The target was a baseplate component.

Target sequence: MKHPIDYPQGVDDIPIVFTSRDYDLPVGAAVRVFVQKPSGKAVYNSLSNITGNTVTIQPEKQMTAEAGTAELQVEILDGKNTLLSFVYPIRVKKSLIKVDSGNGSNFIDEYLQKVQEAINQLEETKEEIIEMAERGDFSATVDAGETATLPPGESATVTNVGTKKDAVFNFGIPKGKTGETGPRGPQGIQGIQGPPGEDGEDGGNGIVTELGPGLFGMYVNENGHLIMVVTQGEEVPKFKIEEGRLKYILGEAGT

Starting binder sequence: MIKFNLYKINLKDPEDIKKLKEIAKKYGKLKEEKGFLILELPKESYAELLDGDTILLMIKIEDED

The predicted pose of the binder on its target:
Amino acid sequence: MKHPIDYPQGVDDIPIVFTSRDYDLPVGAAVRVFVQKPSGKAVYNSLSNITGNTVTIQPEKQMTAEAGTAELQVEILDGKNTLLSFVYPIRVKKSLIKVDSGNGSNFIDEYLQKVQEAINQLEETKEEIIEMAERGDFSATVDAGETATLPPGESATVTNVGTKKDAVFNFGIPKGKTGETGPRGPQGIQGIQGPPGEDGEDGGNGIVTELGPGLFGMYVNENGHLIMVVTQGEEVPKFKIEEGRLKYILGEAGT
Amino acid sequence: MIKFNLYKINLKDPEDIKKLKEIAKKYGKLKEEKGFLILELPKESYAELLDGDTILLMIKIEDED
């Protein structure tokens, strides 16, 4: 059994605070908070914040409106990346004062509506960019301007007298000592065919895919016991059940 | 009012095992029996597996912190 947070029904003025003690939360990280009430209704809260390494979750009355076991999900994001996500049970203790649960879906519906509006705005922007591309707004043009003959022995020149998008190249071409030194025109796009991106991360990923002997998974069962799931053929760290708790025994004999 | 300290413990990292022992000593009990180290965490503490060998440890604390 998980050991839930006890929280009074209909209360929103007791914050739930998580402080990271052994790792730093990045500057600009965001937190998203969801509560699924015992009825299955979900509530989104954007009032939670991060200051330094401390995440402060401020429940809303709707999050604690139903007595029973609710589930709090906390997500910590850095841009598009989910840095940390966990679910924690809340035991909402019955209040003798009536609490109106309302329609929990109203809060999640509002969040989903804002997400849909953002998606629609992105689609509109995408269509605008496609239209600009189709009419050539991103295309560059190249024209030849004037070509001048330079005295023998001088270096060839090329000068863009237009704009970066609508280039006009003027050439200065020397008469060659043997008549051979022509302009070196644009040669094409060798830099673009550079080495394929190797994604040199392969060398660093051995930690995730090469888990050594030991524990692969842990969960707390309905009796509050920590259950460990290990790789087949590996030694399981020894456990002891004492007073209804699963105790983890570390390491080897000798200490 | 309701406070937790979060720790990430990599069970394959000896330094993180040392942290786990210190956390257990600070907030729970640490016992040694016949070559085993027994870590007993507080009742309201919770552990969640993140990536197969890393646990998120949530230690409930009182208001002094």

All structures and binding outcomes described here were predicted by computer, and none was measured in a laboratory.

## Trial 1: E48I

With E48I, predicted binding to the target rose. The starting binder had no reliably placed complex, whereas I48, on the binder's fourth strand, settled against target F86. An uncharged side chain probably suited this aromatic surface better than glutamate did. The variant became the parent sequence, the basis for further replacements.

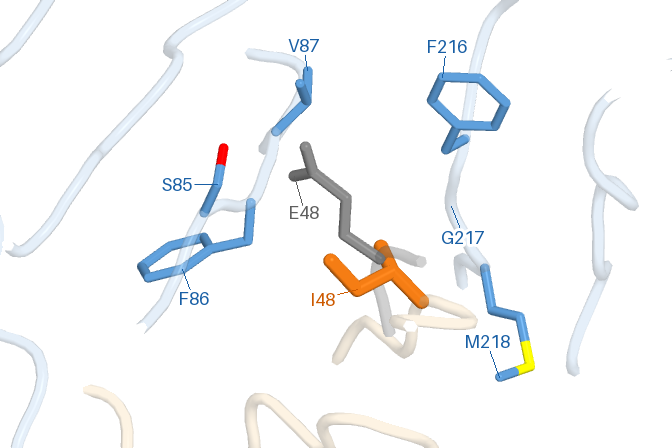
E48I near target F86, V87 and M218, with the old side chain gray, the new one orange and target residues blue. Here and below, any dashes link polar atoms that lie close in one sampled model; the description keeps to bonds found in a majority of the models.

## Trial 2: F36Y+S45E

The F36Y+S45E variant was predicted to be a far worse binder than the parent sequence. Binder F36 had rested against target K247, Y248 and I249, while binder loop residue S45 had grazed target V220. Afterward, no dependable arrangement emerged. Either the added hydroxyl or the new charge could have been responsible, and both replacements were discarded.

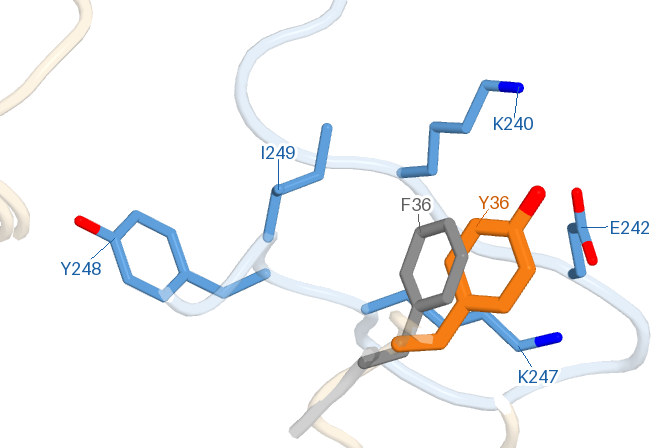
F36Y laid onto the earlier pose, near target K247, Y248 and I249.

## Trial 3: G35F+L56W

For modelled binding, G35F+L56W made little difference. The binder shifted, and its residue 35 exchanged a backbone hydrogen bond with target L250 for one with L226. Binder L56 had contacted target L84 and F86, whereas the larger tryptophan met Y23 and L84. Gains and losses apparently balanced, and the parent sequence stood.

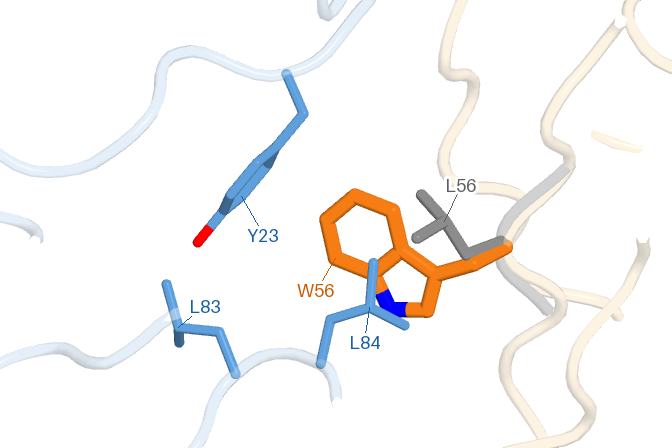
L56W near target Y23 and L84, with the old binder laid onto the new pose.

## Trial 4: A47Q

Predicted binding dropped with A47Q. Binder A47 had nestled against target M218 and L226 and shared a backbone hydrogen bond with M218. Glutamine only brushed target G217 in a shifted pose, suggesting that a longer, polar side chain fitted this hydrophobic spot poorly. Alanine was kept.

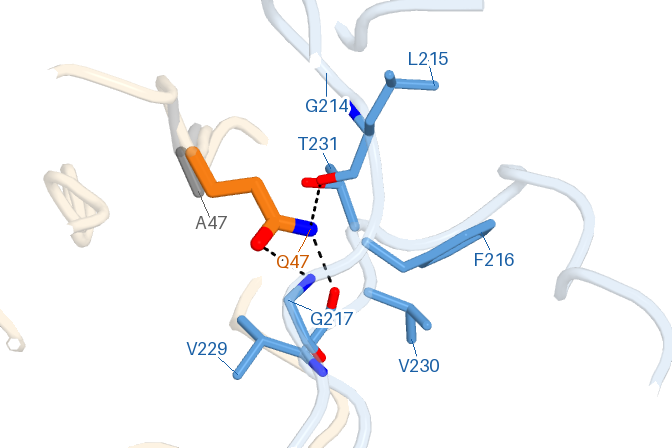
A47Q near target F216 and G217, with the old binder laid onto the new pose.

## Trial 5: L6S

The L6S variant was a far worse predicted binder than the parent sequence. On the binder's first strand, L6 had lain against target F18 and T19, with backbone hydrogen bonds to T19 and R21. With serine, the binder could no longer be placed reliably, so the strand pairing probably depended on a sizeable nonpolar side chain. Leucine stayed.

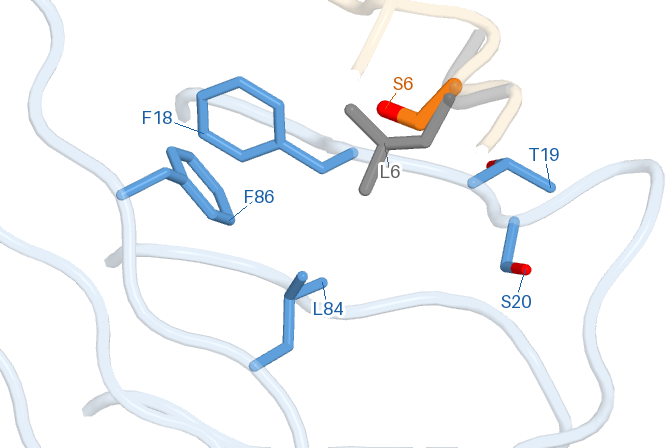
L6S laid onto the earlier pose, near target F18, T19 and F86.

## Trial 6: L49R

For computed binding, L49R was inconsequential. Binder L49 had only skimmed target M218, and arginine found no lasting partner. Although the pose shifted, this position seemed to contribute little, which could explain its tolerance of a charge. The replacement was not adopted.

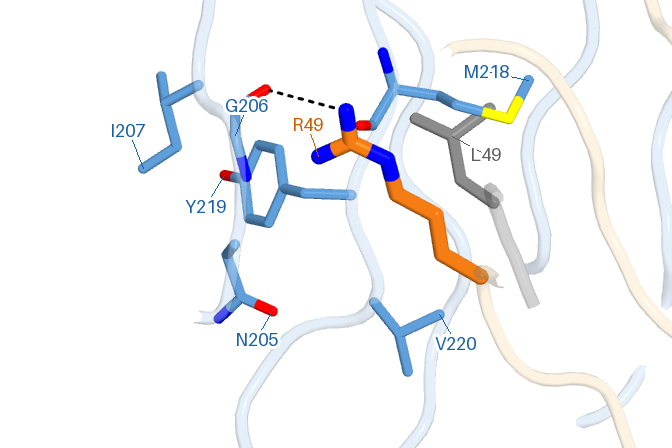
L49R near target M218, Y219 and V220.

## Trial 7: L39V

Given L39V, predicted binding rose. L39, on the binder's third strand, had made no consistent target contact, but V39 formed a backbone hydrogen bond with target M228. The binder moved, giving up contacts with target K247 and L250 and bringing its own L11 against target G214, L215 and V230. Valine favors extended strands, which may have encouraged the new pairing. This variant became the parent sequence.

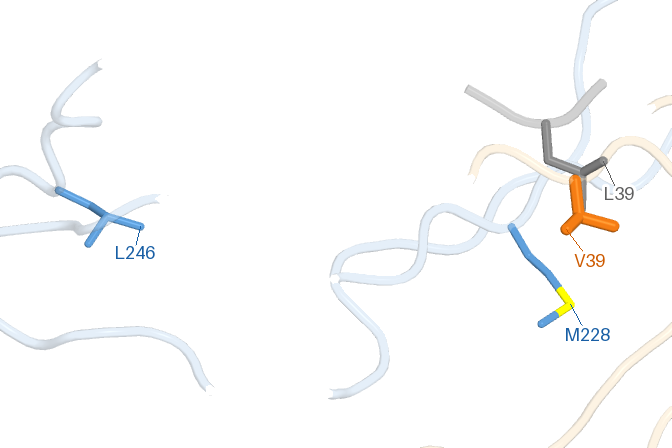
L39V near target M228 and L246.

## Trial 8: K8F+E44G

The K8F+E44G variant was modelled as a better binder than the parent sequence. Binder F8 kept lysine's backbone hydrogen bond to target D22 and its contact with Y23, and added packing against D22 and hydrophobic L84. Binder G44 lost glutamate's contact with target I5 but gained a backbone hydrogen bond with P4, retaining those to Y88 and G224. The aromatic ring, a more flexible loop or both may have helped, and the pair was carried forward.

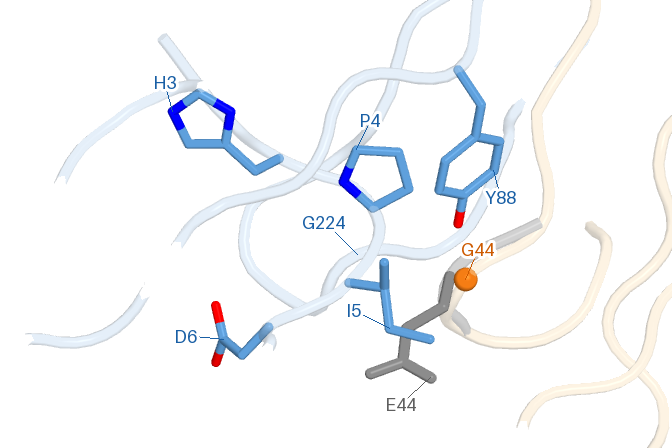
E44G near target P4, I5, Y88 and G224.

## Trial 9: L41Q

For predicted binding, L41Q was severely harmful. Binder L41 had leaned on target L226, with hydrogen bonds to H225 and L226. Glutamine paired instead with the backbone of target V230 and Q232 as the binder moved. Leucine's hydrophobic contact had probably helped hold the third strand in register, and it was retained.

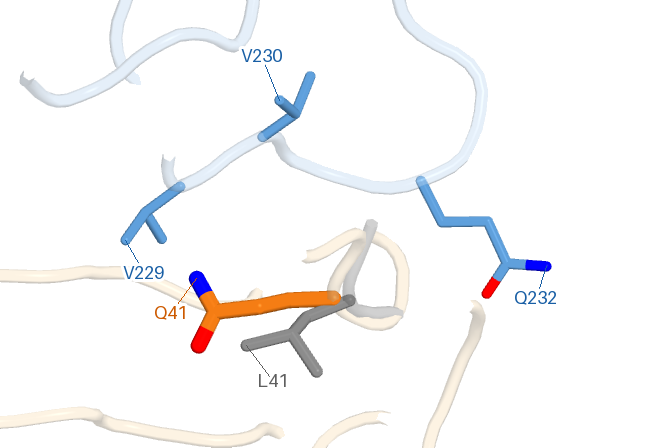
L41Q near target V230 and Q232, with the old binder laid onto the new pose.

## Trial 10: F4Y+I17L+Y46H

Modelled binding fell with F4Y+I17L+Y46H. Binder Y4 preserved the strand pairing but traded target I16 and Y88 for I5, while binder helix position 17 remained peripheral. Binder H46 hydrogen-bonded to target H3 and Y88 but lacked tyrosine's contacts with P4, P89 and V220. Lost nonpolar packing may have outweighed the new bonds, though no single replacement could be blamed. None was kept.

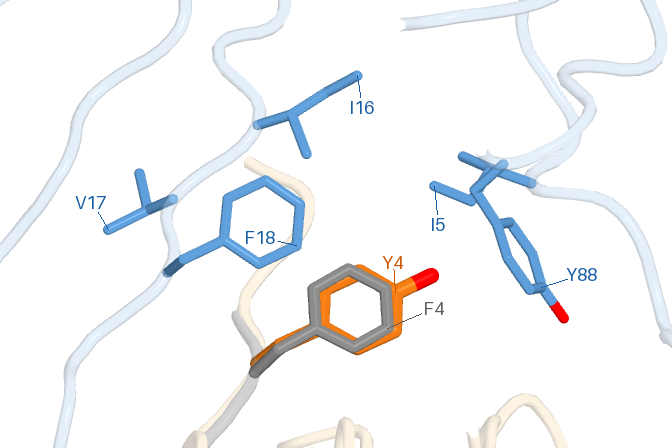
F4Y near target I5, I16, F18 and Y88.

## Trial 11: N5T

The N5T variant was expected to bind far worse than the parent sequence. Binder N5 had hydrogen-bonded to target R21, whereas threonine merely touched it. The pose also shifted, breaking the backbone bond between binder V39 and target M228. Asparagine's amide may have offered a reach that threonine's hydroxyl could not match, and N5 remained.

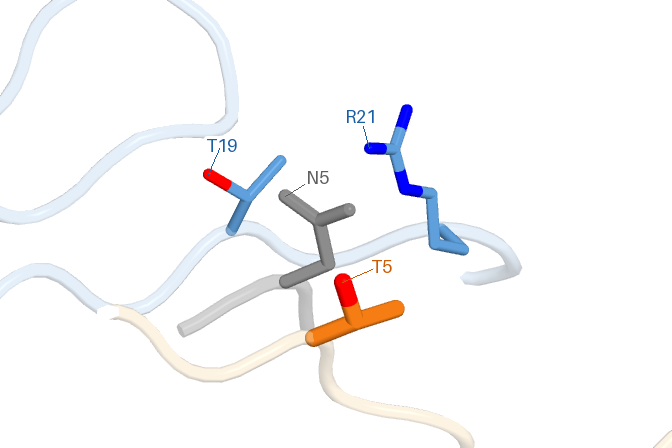
N5T near target T19 and R21.

## Trial 12: L37M+S45Y

For computed binding, L37M+S45Y was highly damaging. Binder L37 had paired with the backbone of target V230 and contacted Q232, but methionine held no stable contact. Binder S45 had sat against target L226, whereas tyrosine only grazed H3 and Y88 in a shifted pose. The ring may have been too bulky for the loop, although the two effects could not be separated. Both replacements were dropped.

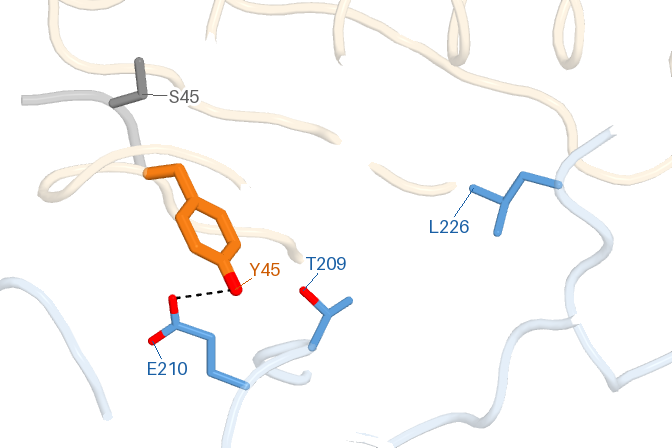
S45Y near target T209, E210 and L226.

## Trial 13: F36M

With F36M, predicted binding stayed about level. Both side chains lay against target V229, suggesting that another large nonpolar residue could stand in for the ring. A salt bridge appeared between binder K34 and target E235, while binder L6 lost contact with target S20. The parent sequence was unchanged.

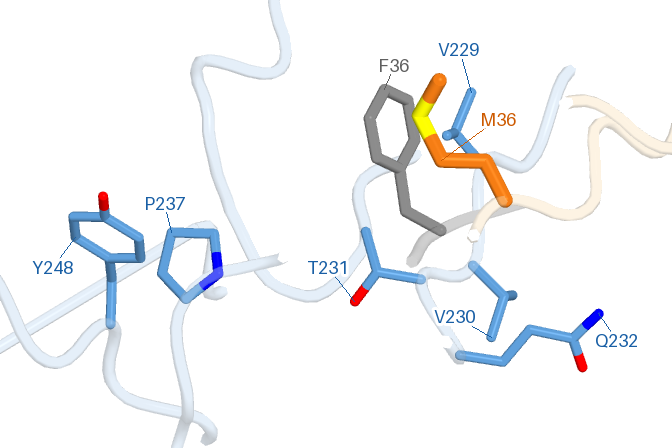
F36M near target V229, P237 and Y248.

## Trial 14: L6M+I48Q+K60Y

The L6M+I48Q+K60Y variant was a better predicted binder than the parent sequence. Binder M6 kept leucine's contacts and also reached target F86. Binder Q48 still lay against F86 and added a hydrogen bond to the backbone of target V87. Binder Y60 rested on target I5, which lysine had scarcely reached. Each replacement plausibly improved the fit, but none was tested alone. All three entered the parent sequence.

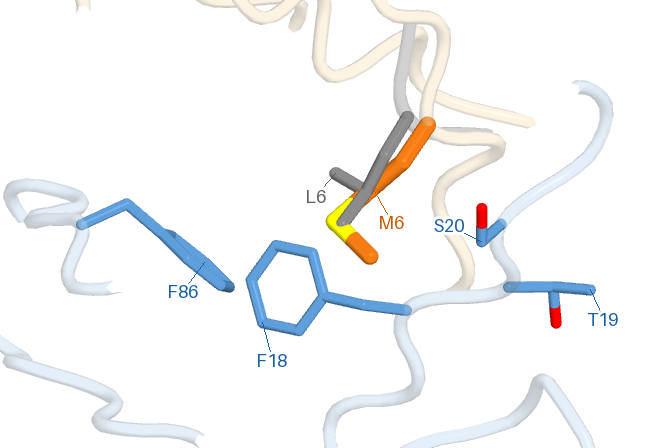
L6M near target F18, T19, S20 and F86.

## Trial 15: F4I+L49Q

For modelled binding, F4I+L49Q was of little consequence. Binder I4 lost contact with target I16 but preserved the strand pairing and the packing against F18 and Y88, so a smaller hydrophobic residue seemed adequate. Binder Q49 made only glancing contact with target V208. The pair was not carried forward.

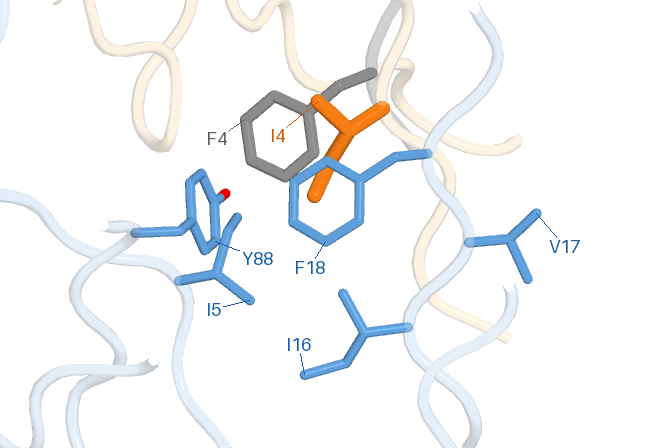
F4I near target I16, F18 and Y88.

## Trial 16: I55A

Predicted binding held roughly steady with I55A. Shortening this side chain on the binder's fifth strand removed its contact with target F216. That contact was perhaps dispensable, or offset as binder I38 met target Y248 and binder A47 met target M218. Isoleucine stayed.

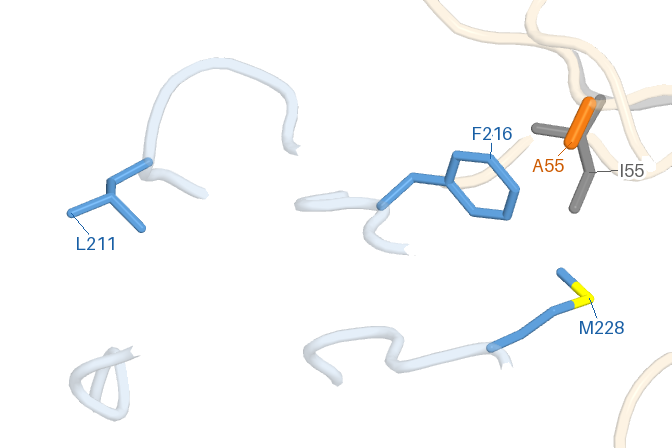
I55A near target L211, F216 and M228.

## Trial 17: L20D+I38V+K43Y

The L20D+I38V+K43Y variant was predicted to be a far worse binder than the parent sequence. Binder L20 and I38 had hardly touched the target, but in a shifted pose D20 hydrogen-bonded to target Y248 and V38 met target K247 and I249. Binder residue 43 moved from target G224 to P4, and the salt bridge between binder K19 and target D22 disappeared. Aspartate may have disturbed the packing of the binder's helix, but the contacts did not single out a cause. The set was rejected.

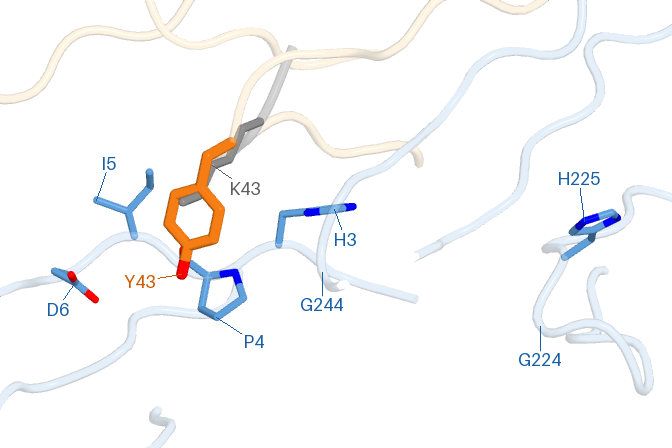
K43Y near target P4, G224 and H225.

## The resulting binder

The best design came from trial 14 and differed from the start by L6M+K8F+L39V+E44G+E48Q+K60Y. It was predicted to bind far better than the starting binder, with a confidently modelled interface.

Final sequence: MIKFNMYFINLKDPEDIKKLKEIAKKYGKLKEEKGFLIVELPKGSYAQLLDGDTILLMIYIEDED

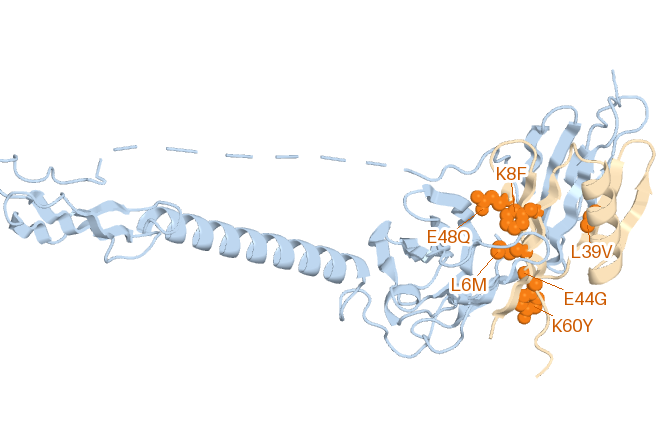
The whole final complex, with the target pale blue, the binder pale orange and side chains that differ from the start as orange spheres.

## What the predictions favored

The predictions favored a binder that paired backbones with two stretches of the target: its first strand ran along target P15 to R21, and its third along target L226 to V230. On the first strand, binder positions 4 and 6 suited sizeable hydrophobic residues facing target F18, and position 5 suited asparagine bonded to target R21. On the third, valine was preferred at 39 and leucine at 41, while 36 accepted phenylalanine or methionine.

Binder Y46, Q48, L56 and M58 covered the aromatic patch of target F86 and Y88, where position 48 seemed to need an uncharged side chain. Binder F8, G44 and Y60 were also favored, though only in combinations. Positions 49 and 55 tolerated change.

The clearest replacements to avoid were L6S, L41Q and A47Q, which put polar groups at hydrophobic contacts, and N5T, which lost a hydrogen bond. Combinations that placed a charged or bulky residue at binder position 45, aspartate at 20, or tyrosine at 4 with histidine at 46 also weakened predicted binding.